# Reworking a helical minibinder against Faustovirus PCNA

The starting design was an 82-residue minibinder that laid two helices across the strands and neighbouring loops of its target, proliferating cell nuclear antigen (PCNA) from Faustovirus.

Target sequence: MAEPRQALVALFNQCMDKINAGIAGTAAIVDTTNYGDYDCLVNLTLDKFSCSFSLEGSIDTRGEPLIIMTFRATNYKLLNINYITTRTIDELMDEYVRQMQSSYVAFAGL

Starting binder: SNIKRLEFAKEVAEDYVFLIEEALKNGDKEKVKEYARNFELFYNVVMNKVDAAGSKEPKVLKLKKEVEELYKIIMELRELVQ

Modelled complex:
Amino acid sequence: MAEPRQALVALFNQCMDKINAGIAGTAAIVDTTNYGDYDCLVNLTLDKFSCSFSLEGSIDTRGEPLIIMTFRATNYKLLNINYITTRTIDELMDEYVRQMQSSYVAFAGL
Amino acid sequence: SNIKRLEFAKEVAEDYVFLIEEALKNGDKEKVKEYARNFELFYNVVMNKVDAAGSKEPKVLKLKKEVEELYKIIMELRELVQ
């Protein structure tokens, strides 16, 4: 069984892999700021399109990894904060990437 | 740097004040609780990391205080529905 820190690294990297794969299909300008080993802010812009993925890695009281994901995109005025775990990563991250791509299609070509 | 982290946290907090105030106007007590809980968990993780860095840089301390004041407002708004 992986150590809690190793499990957090794996979860963070999986989140970043999904984000980066989604970005690769866009011409957006990418600005990534790393604050630490498991914490970053990814900002995407092009024309009227903008999107932010904020990841804050943590270990819960049971020793399990989680990422606090904060998501914003042009067609969402409101932030969406969720807790990404090893159980929920595919459902939640795929949805956020789909929302980013949808916002890109709607606004970056304008 | 913790400056960009705190600037983003401030923006998130401001957005959550707006969301909670709208939910209060609509009488949606469950949304108020949901928004406040989600922000509180985000806030605690971010501020613990900012505190662990221990920066005494004036801009970090100023932004930290601003985020703390917004958190206080959010928690006060949550009390209105309890």
């Amino acid at each position: 069984m992986a150590e809690p820190r190793q499990a957090l690294v794996a979860l963070f990297n999986q989140c970043m892999d999904k984000i980066n794969a989604g970005i690769a299909g866009t011409a957006a300008i990418v600005d990534t700021t790393n604050y630490g080993d498991y914490d970053c802010l990814v900002n995407l812009t092009l024309d009227k399109f903008s999107c932010s993925f904020s990841l804050e890695g943590s270990i819960d009281t049971r020793g399990e990894p989680l990422i606090i994901m904060t998501f914003r995109a042009t067609n969402y005025k409101l932030l969406n904060i969720n807790y990404i775990t090893t159980r929920t990563i595919d459902e939640l991250m795929d949805e956020y990437v789909r929302q980013m791509q949808s916002s890109y299609v709607a606004f970056a070509g304008l | 740097s913790n400056i960009k982290r705190l600037e983003f946290a401030k923006e998130v907090a401001e957005d959550y004040v707006f969301l909670i105030e709208e939910a209060l106007k609509n009488g949606d007590k469950e949304k108020v609780k949901e928004y406040a809980r989600n922000f509180e968990l985000f806030y605690n993780v971010v501020m613990n990391k900012v505190d662990a860095a221990g920066s005494k840089e004036p801009k970090v301390l100023k932004l930290k205080k601003e985020v703390e004041e917004l958190y206080k407002i959010i928690m006060e708004l949550r009390e209105l529905v309890q």

From the binder's first helix, Phe8 rested on target Leu41, Ser52, Ser54 and Thr70, while Val12 and Tyr16 covered target Leu79. Binder Arg5 paired with target Asp39 and Glu56, and binder Glu11 and Asp15 with target Arg72. The second helix set Leu41, Phe42 and Val45 against target Tyr83, Ile81 and Ile68, respectively.

Every structure and binding outcome here came from computation, not from experiment. Each mutant was compared with the parent sequence, meaning the best design up to that point. All changes were to the binder.

## Glu21Lys and Phe42Lys

With Glu21Lys and Phe42Lys, the mutant ranked about level with the parent sequence, which stayed in place. Position 21 made no lasting contact either way. Phe42 had leaned on target Ile81, and lysine kept that contact while adding a salt bridge to target Glu56 and a hydrogen bond to target Thr70. Binder Arg5 and Lys4, however, lost their salt bridges to target Glu56 and Asp31, so gains and losses may have cancelled.

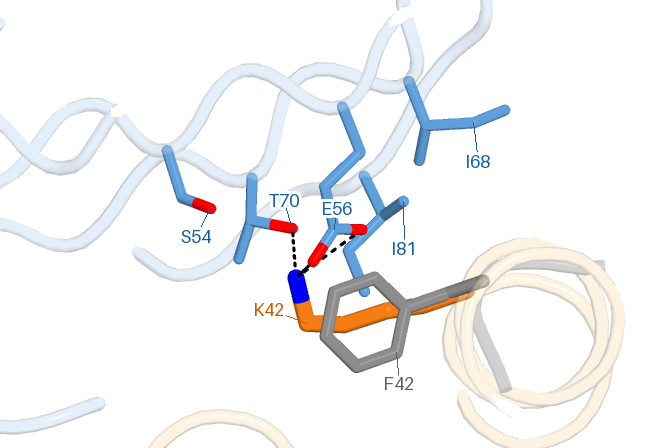
Phe42Lys beside target Ser54, Glu56, Ile68, Thr70 and Ile81, with the old side chain in gray, the new one in orange and target residues in blue. In every panel, a dashed line is a polar contact in that particular model; a bond that most other predictions lack is treated as absent in the text.

## Arg5Glu, Phe8Trp and Asn38Asp

The mutant carrying Arg5Glu, Phe8Trp and Asn38Asp ranked far lower, and could not be placed reliably on the target. Glutamate at position 5 would face the acidic target Asp39 and Glu56, formerly the arginine's partners, and tryptophan might crowd the space Phe8 had filled. Asn38 had only grazed target Ile81. Without a dependable model, these explanations remained guesses.

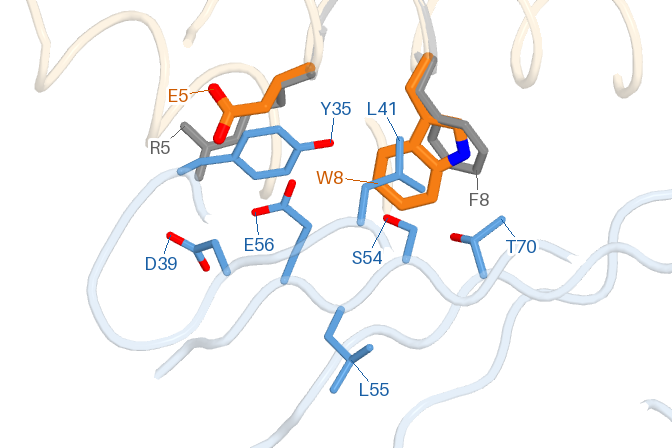
Phe8Trp and Arg5Glu, laid onto the earlier design's pose, near target Tyr35, Asp39, Leu41, Ser54, Glu56 and Thr70.

## Asn38Asp and Asn44His

Asn38Asp together with Asn44His was predicted to bind more tightly, and this mutant became the parent sequence. In the second helix, Asp38 settled against target Ile81 more fully than the asparagine had. Position 44 had no persistent target contact before or after. Such a small difference did not really explain the gain, and neither change could be credited alone.

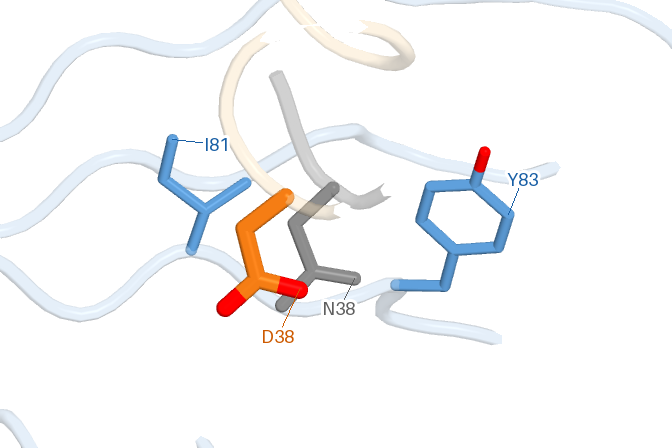
Asn38Asp next to target Ile81 and Tyr83.

## Lys4Pro, Phe39Val and Phe42Lys

Combining Lys4Pro, Phe39Val and Phe42Lys gave a mutant that ranked higher, and all three changes were carried forward. Pro4 gave up the lysine's salt bridge to target Asp31 and only brushed the surface. Binder position 39 skimmed target Ile81 with either side chain.

Lys42 hydrogen-bonded to target Ser54 and Thr70 and paired with target Glu56, while still lying against Ile81. Lysine's greasy stem and charged tip seemed well matched to this boundary between nonpolar and polar surface. Still, the same change had brought no net gain alongside Glu21Lys, so its surroundings probably mattered.

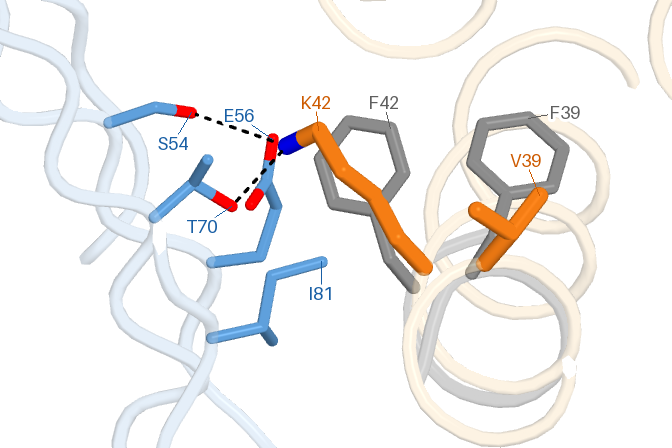
Phe42Lys and Phe39Val with target Ser54, Glu56, Thr70 and Ile81.

## Arg5Asn and Glu11Ser

Predicted binding was far weaker with Arg5Asn and Glu11Ser. Asn5 still touched target Tyr35, but lost the backbone hydrogen bond to it and the salt bridge to target Glu56. Ser11 offered target Arg72 a hydrogen bond in place of a salt bridge, and binder Asp15 slipped off target Tyr76 and Leu79. Short, neutral side chains were apparently poor substitutes for these charge pairs.

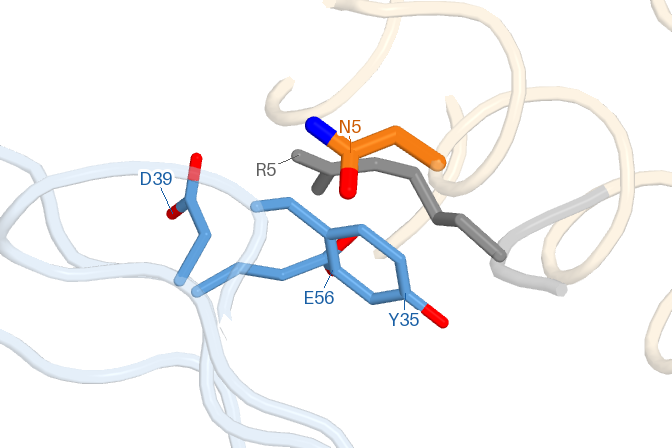
Arg5Asn near target Tyr35, Asp39 and Glu56.

## Pro4Ala, Glu11Gln and Tyr16Leu

The mutant with Pro4Ala, Glu11Gln and Tyr16Leu ranked lower. Ala4 picked up contact with target Tyr35, but the uncharged Gln11 could only rest against target Arg72, without a salt bridge. Leu16 reached target Leu79 alone, whereas the tyrosine had spanned Leu79 and Ile81. Either the lost charge or the thinner hydrophobic cover could have been responsible.

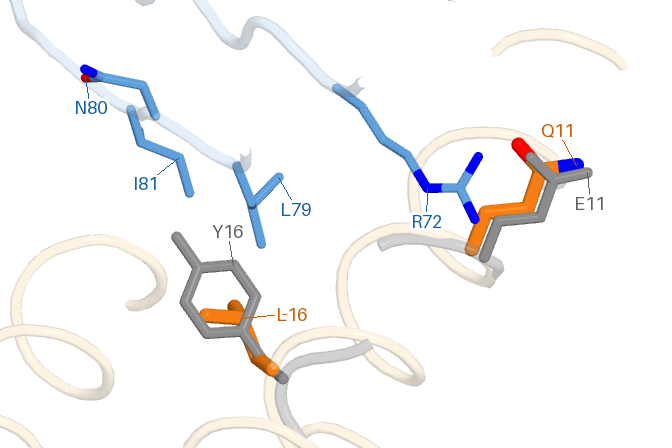
Tyr16Leu and Glu11Gln with target Arg72, Leu79, Asn80 and Ile81.

## Lys33Arg, Asp38Leu and Val39Phe

Lys33Arg, Asp38Leu and Val39Phe left the ranking essentially unchanged, and the parent sequence was kept. Binder position 33 stayed clear of the target, Leu38 sat on target Ile81 as the aspartate had, and Phe39 came no more into play than the valine. Apart from binder Pro4 meeting target Thr33, the interface looked much the same.

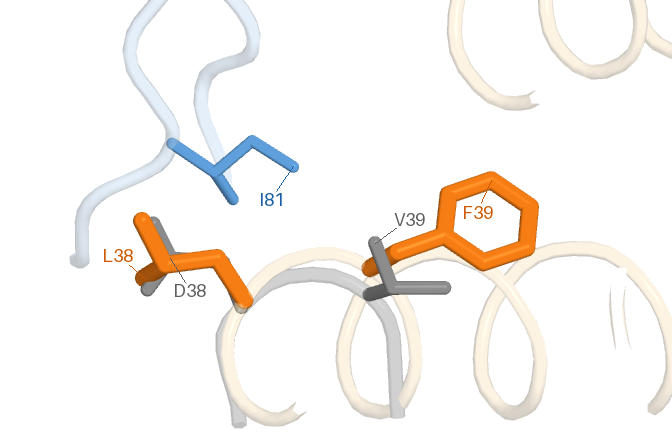
Asp38Leu and Val39Phe beside target Ile81.

## Pro4Ile, Asp38Asn and Lys42Tyr

A steep fall in rank followed Pro4Ile, Asp38Asn and Lys42Tyr. Ile4 leaned on target Tyr35, and Asn38 traded contact with target Ile81 for a backbone hydrogen bond with target Tyr83. Tyr42 lay against target Ile68 and Ile81 but made none of the lysine's bonds to target Ser54, Thr70 and Glu56. Losing that polar network was a plausible cause, though the changes could not be separated.

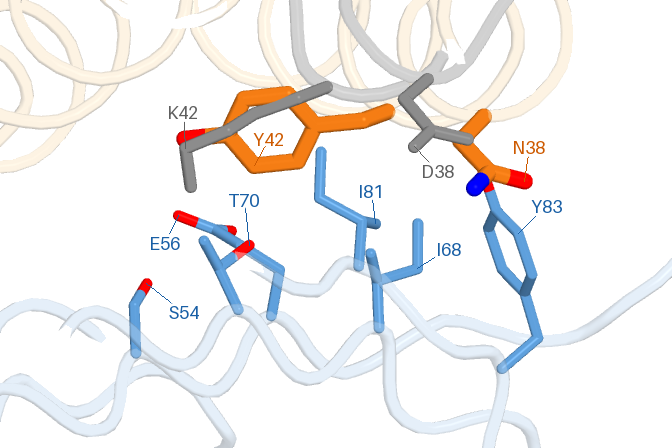
Lys42Tyr and Asp38Asn among target Ser54, Glu56, Ile68, Thr70, Ile81 and Tyr83.

## Ser1Arg, Tyr16Ala and Asp38Glu

The mutant bearing Ser1Arg, Tyr16Ala and Asp38Glu was predicted to bind much more weakly. Arg1 gained contact with target Tyr35, and Glu38 added a hydrogen bond to the backbone of target Ile81. Ala16, though, scarcely reached target Leu79 and left Ile81 altogether. As with Tyr16Leu, a smaller residue here accompanied a drop, suggesting that this hydrophobic patch needed broad cover.

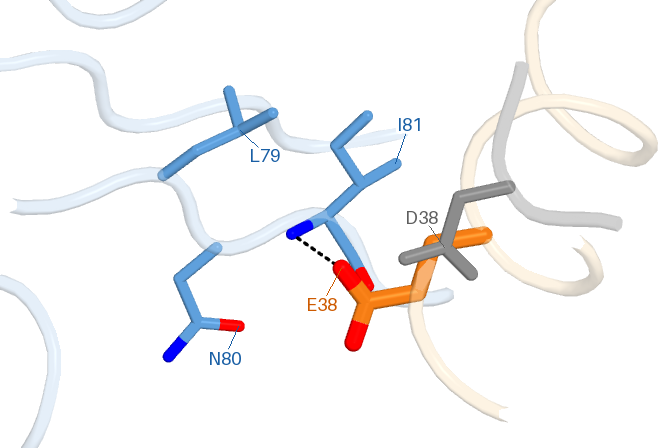
Asp38Glu by target Leu79, Asn80 and Ile81.

## Ser1Asp and Lys49Ser

Ser1Asp with Lys49Ser ranked below the parent sequence. Position 1 remained at the fringe of target Tyr35. Lys49 had stretched along target Asp39 and Glu56, forming a salt bridge with the former and a hydrogen bond to the backbone of target Gly57. Serine kept none of this, probably because it lacked both the reach and the charge.

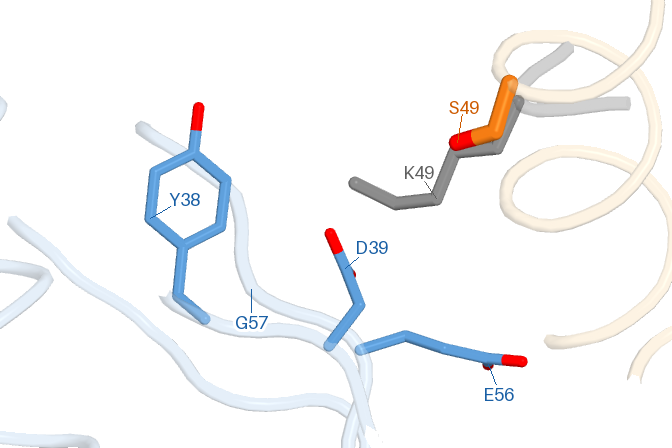
Lys49Ser facing target Tyr38, Asp39, Glu56 and Gly57.

## Phe8Ala, Leu41Phe and Lys49Pro

With Phe8Ala, Leu41Phe and Lys49Pro, the mutant ranked far lower and had no trustworthy bound arrangement. Alanine would vacate the space Phe8 had occupied between target Leu41, Ser52, Ser54, Thr70 and Arg72. Phenylalanine would add bulk where binder Leu41 had met target Ile68 and Tyr83. Proline would remove the bonds of Lys49 and might distort the second helix. Any of these could have contributed.

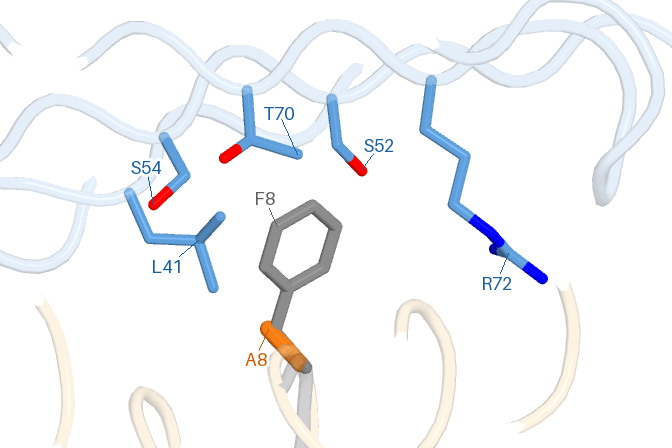
Phe8Ala, laid onto the earlier design's pose, with target Leu41, Ser52, Ser54, Thr70 and Arg72.

## Phe8Trp and Leu41Gly

Phe8Trp paired with Leu41Gly also ranked far lower, again without a reliable placement. Glycine would strip away the binder's contact with target Ile68 and Tyr83, and it tends to destabilize helices. Tryptophan may have been too large for the Phe8 site. Both larger and smaller residues there had accompanied a loss of the pose, hinting at a close fit, though always alongside other changes.

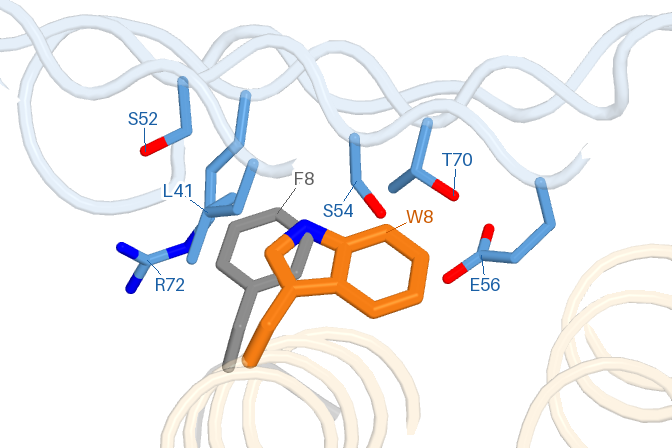
Phe8Trp, laid onto the earlier design's pose, amid target Leu41, Ser52, Ser54, Glu56, Thr70 and Arg72.

## Arg5Gly, Asp15Glu and Leu41His

Arg5Gly, Asp15Glu and Leu41His sharply weakened predicted binding. Glu15 preserved the salt bridge to target Arg72 and the contacts with target Tyr76 and Leu79, making it the least likely culprit. Gly5 lost the pairing with target Glu56 and hardly touched target Tyr35. The more polar His41 stayed on target Tyr83 but no longer reached target Ile68.

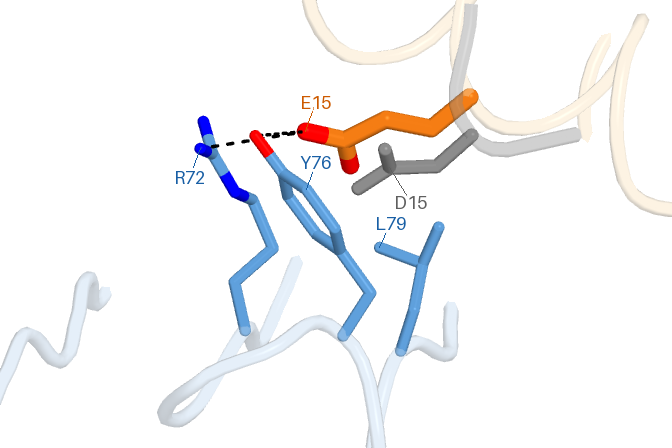
Asp15Glu with target Arg72, Tyr76 and Leu79.

## Ser1Ala and Lys42Tyr

The mutant with Ser1Ala and Lys42Tyr fell far below the parent sequence. Ala1 made somewhat more contact with target Tyr35 than the serine had. Tyr42 again covered target Ile68 and Ile81 at the expense of the bonds to target Ser54, Thr70 and Glu56. With only a mild terminal change beside it, this strengthened the inference that lysine's polar contacts mattered in this background.

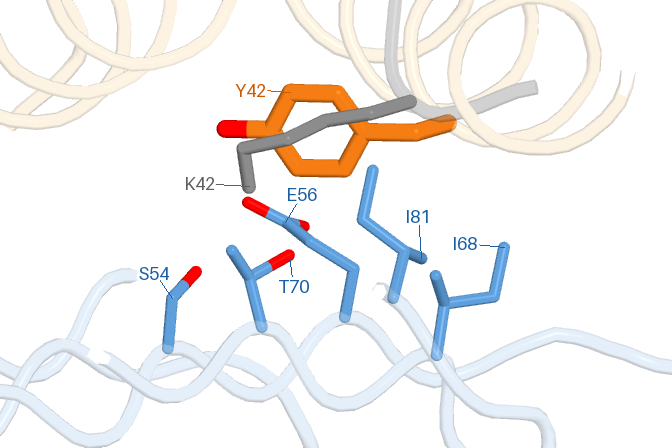
Lys42Tyr against target Ser54, Glu56, Ile68, Thr70 and Ile81.

## Val45Gly and Val46Glu

Much weaker binding was predicted for Val45Gly plus Val46Glu. Gly45 abandoned the valine's contacts with target Glu56 and Ile68. Val46 had only skirted target Glu56, but glutamate brought a like charge close to it, and binder Arg5 lost its salt bridge there. A gap in the packing and charge repulsion probably compounded each other.

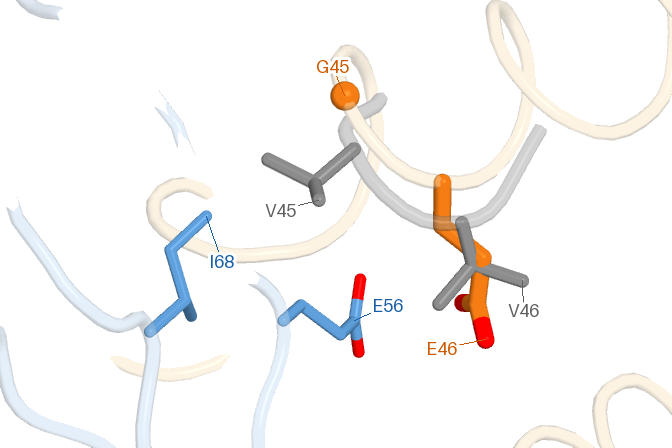
Val45Gly and Val46Glu near target Glu56 and Ile68.

## Lys33Arg, Asp38Leu and Ser55Asp

Lys33Arg, Asp38Leu and Ser55Asp produced a mutant that ranked higher and became the parent sequence. Leu38 kept the contact with target Ile81, a natural partner for a hydrophobic side chain, and binder Ser1 gained a backbone hydrogen bond with target Tyr35. Neither Arg33 nor the loop residue Asp55 engaged the target steadily. The first two changes had been neutral alongside Val39Phe, so adding Asp55 or keeping Val39 may have mattered, but the contacts did not show why.

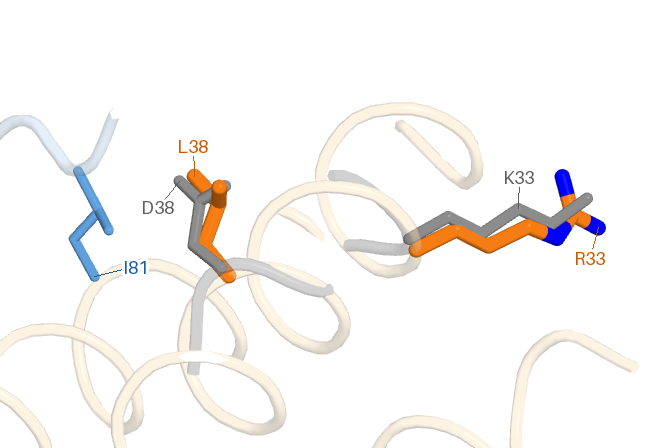
Asp38Leu and Lys33Arg, shown with target Ile81.

## The resulting design

That last mutant was the best overall, ranking far higher than the start with a confidently predicted interface. It carried Lys4Pro, Lys33Arg, Asn38Leu, Phe39Val, Phe42Lys, Asn44His and Ser55Asp.

Final binder: SNIPRLEFAKEVAEDYVFLIEEALKNGDKEKVREYARLVELKYHVVMNKVDAAGDKEPKVLKLKKEVEELYKIIMELRELVQ

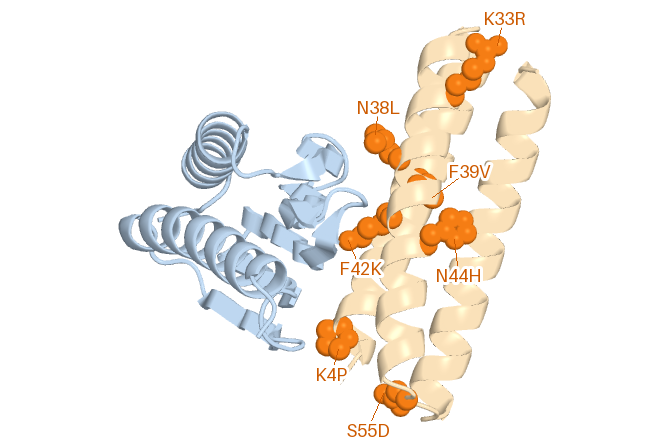
The whole final complex, with the target in pale blue, the binder in pale orange and side chains that differ from the start as orange spheres.

## What this target wants from a binder

Although no change was tested alone, the predictions favored a consistent pattern. Hydrophobic contact came from binder Phe8 over target Leu41, Ser52, Ser54 and Thr70, a large aromatic at binder position 16 across target Leu79 and Ile81, and aliphatic side chains at binder positions 41 and 45 against target Ile68. Binder position 38 accepted either aspartate or leucine beside target Ile81.

The predictions also favored matched charges. Long, positive side chains at binder positions 5, 42 and 49 served the acidic patch of target Asp39 and Glu56, with Lys42 also bonding to target Ser54 and Thr70. Acidic residues at binder positions 11 and 15 suited target Arg72.

They disfavored negative charge near target Glu56, tyrosine in place of binder Lys42, resizing binder Phe8, shrinking binder Tyr16, and putting glycine or proline at the helix positions that carried the interface.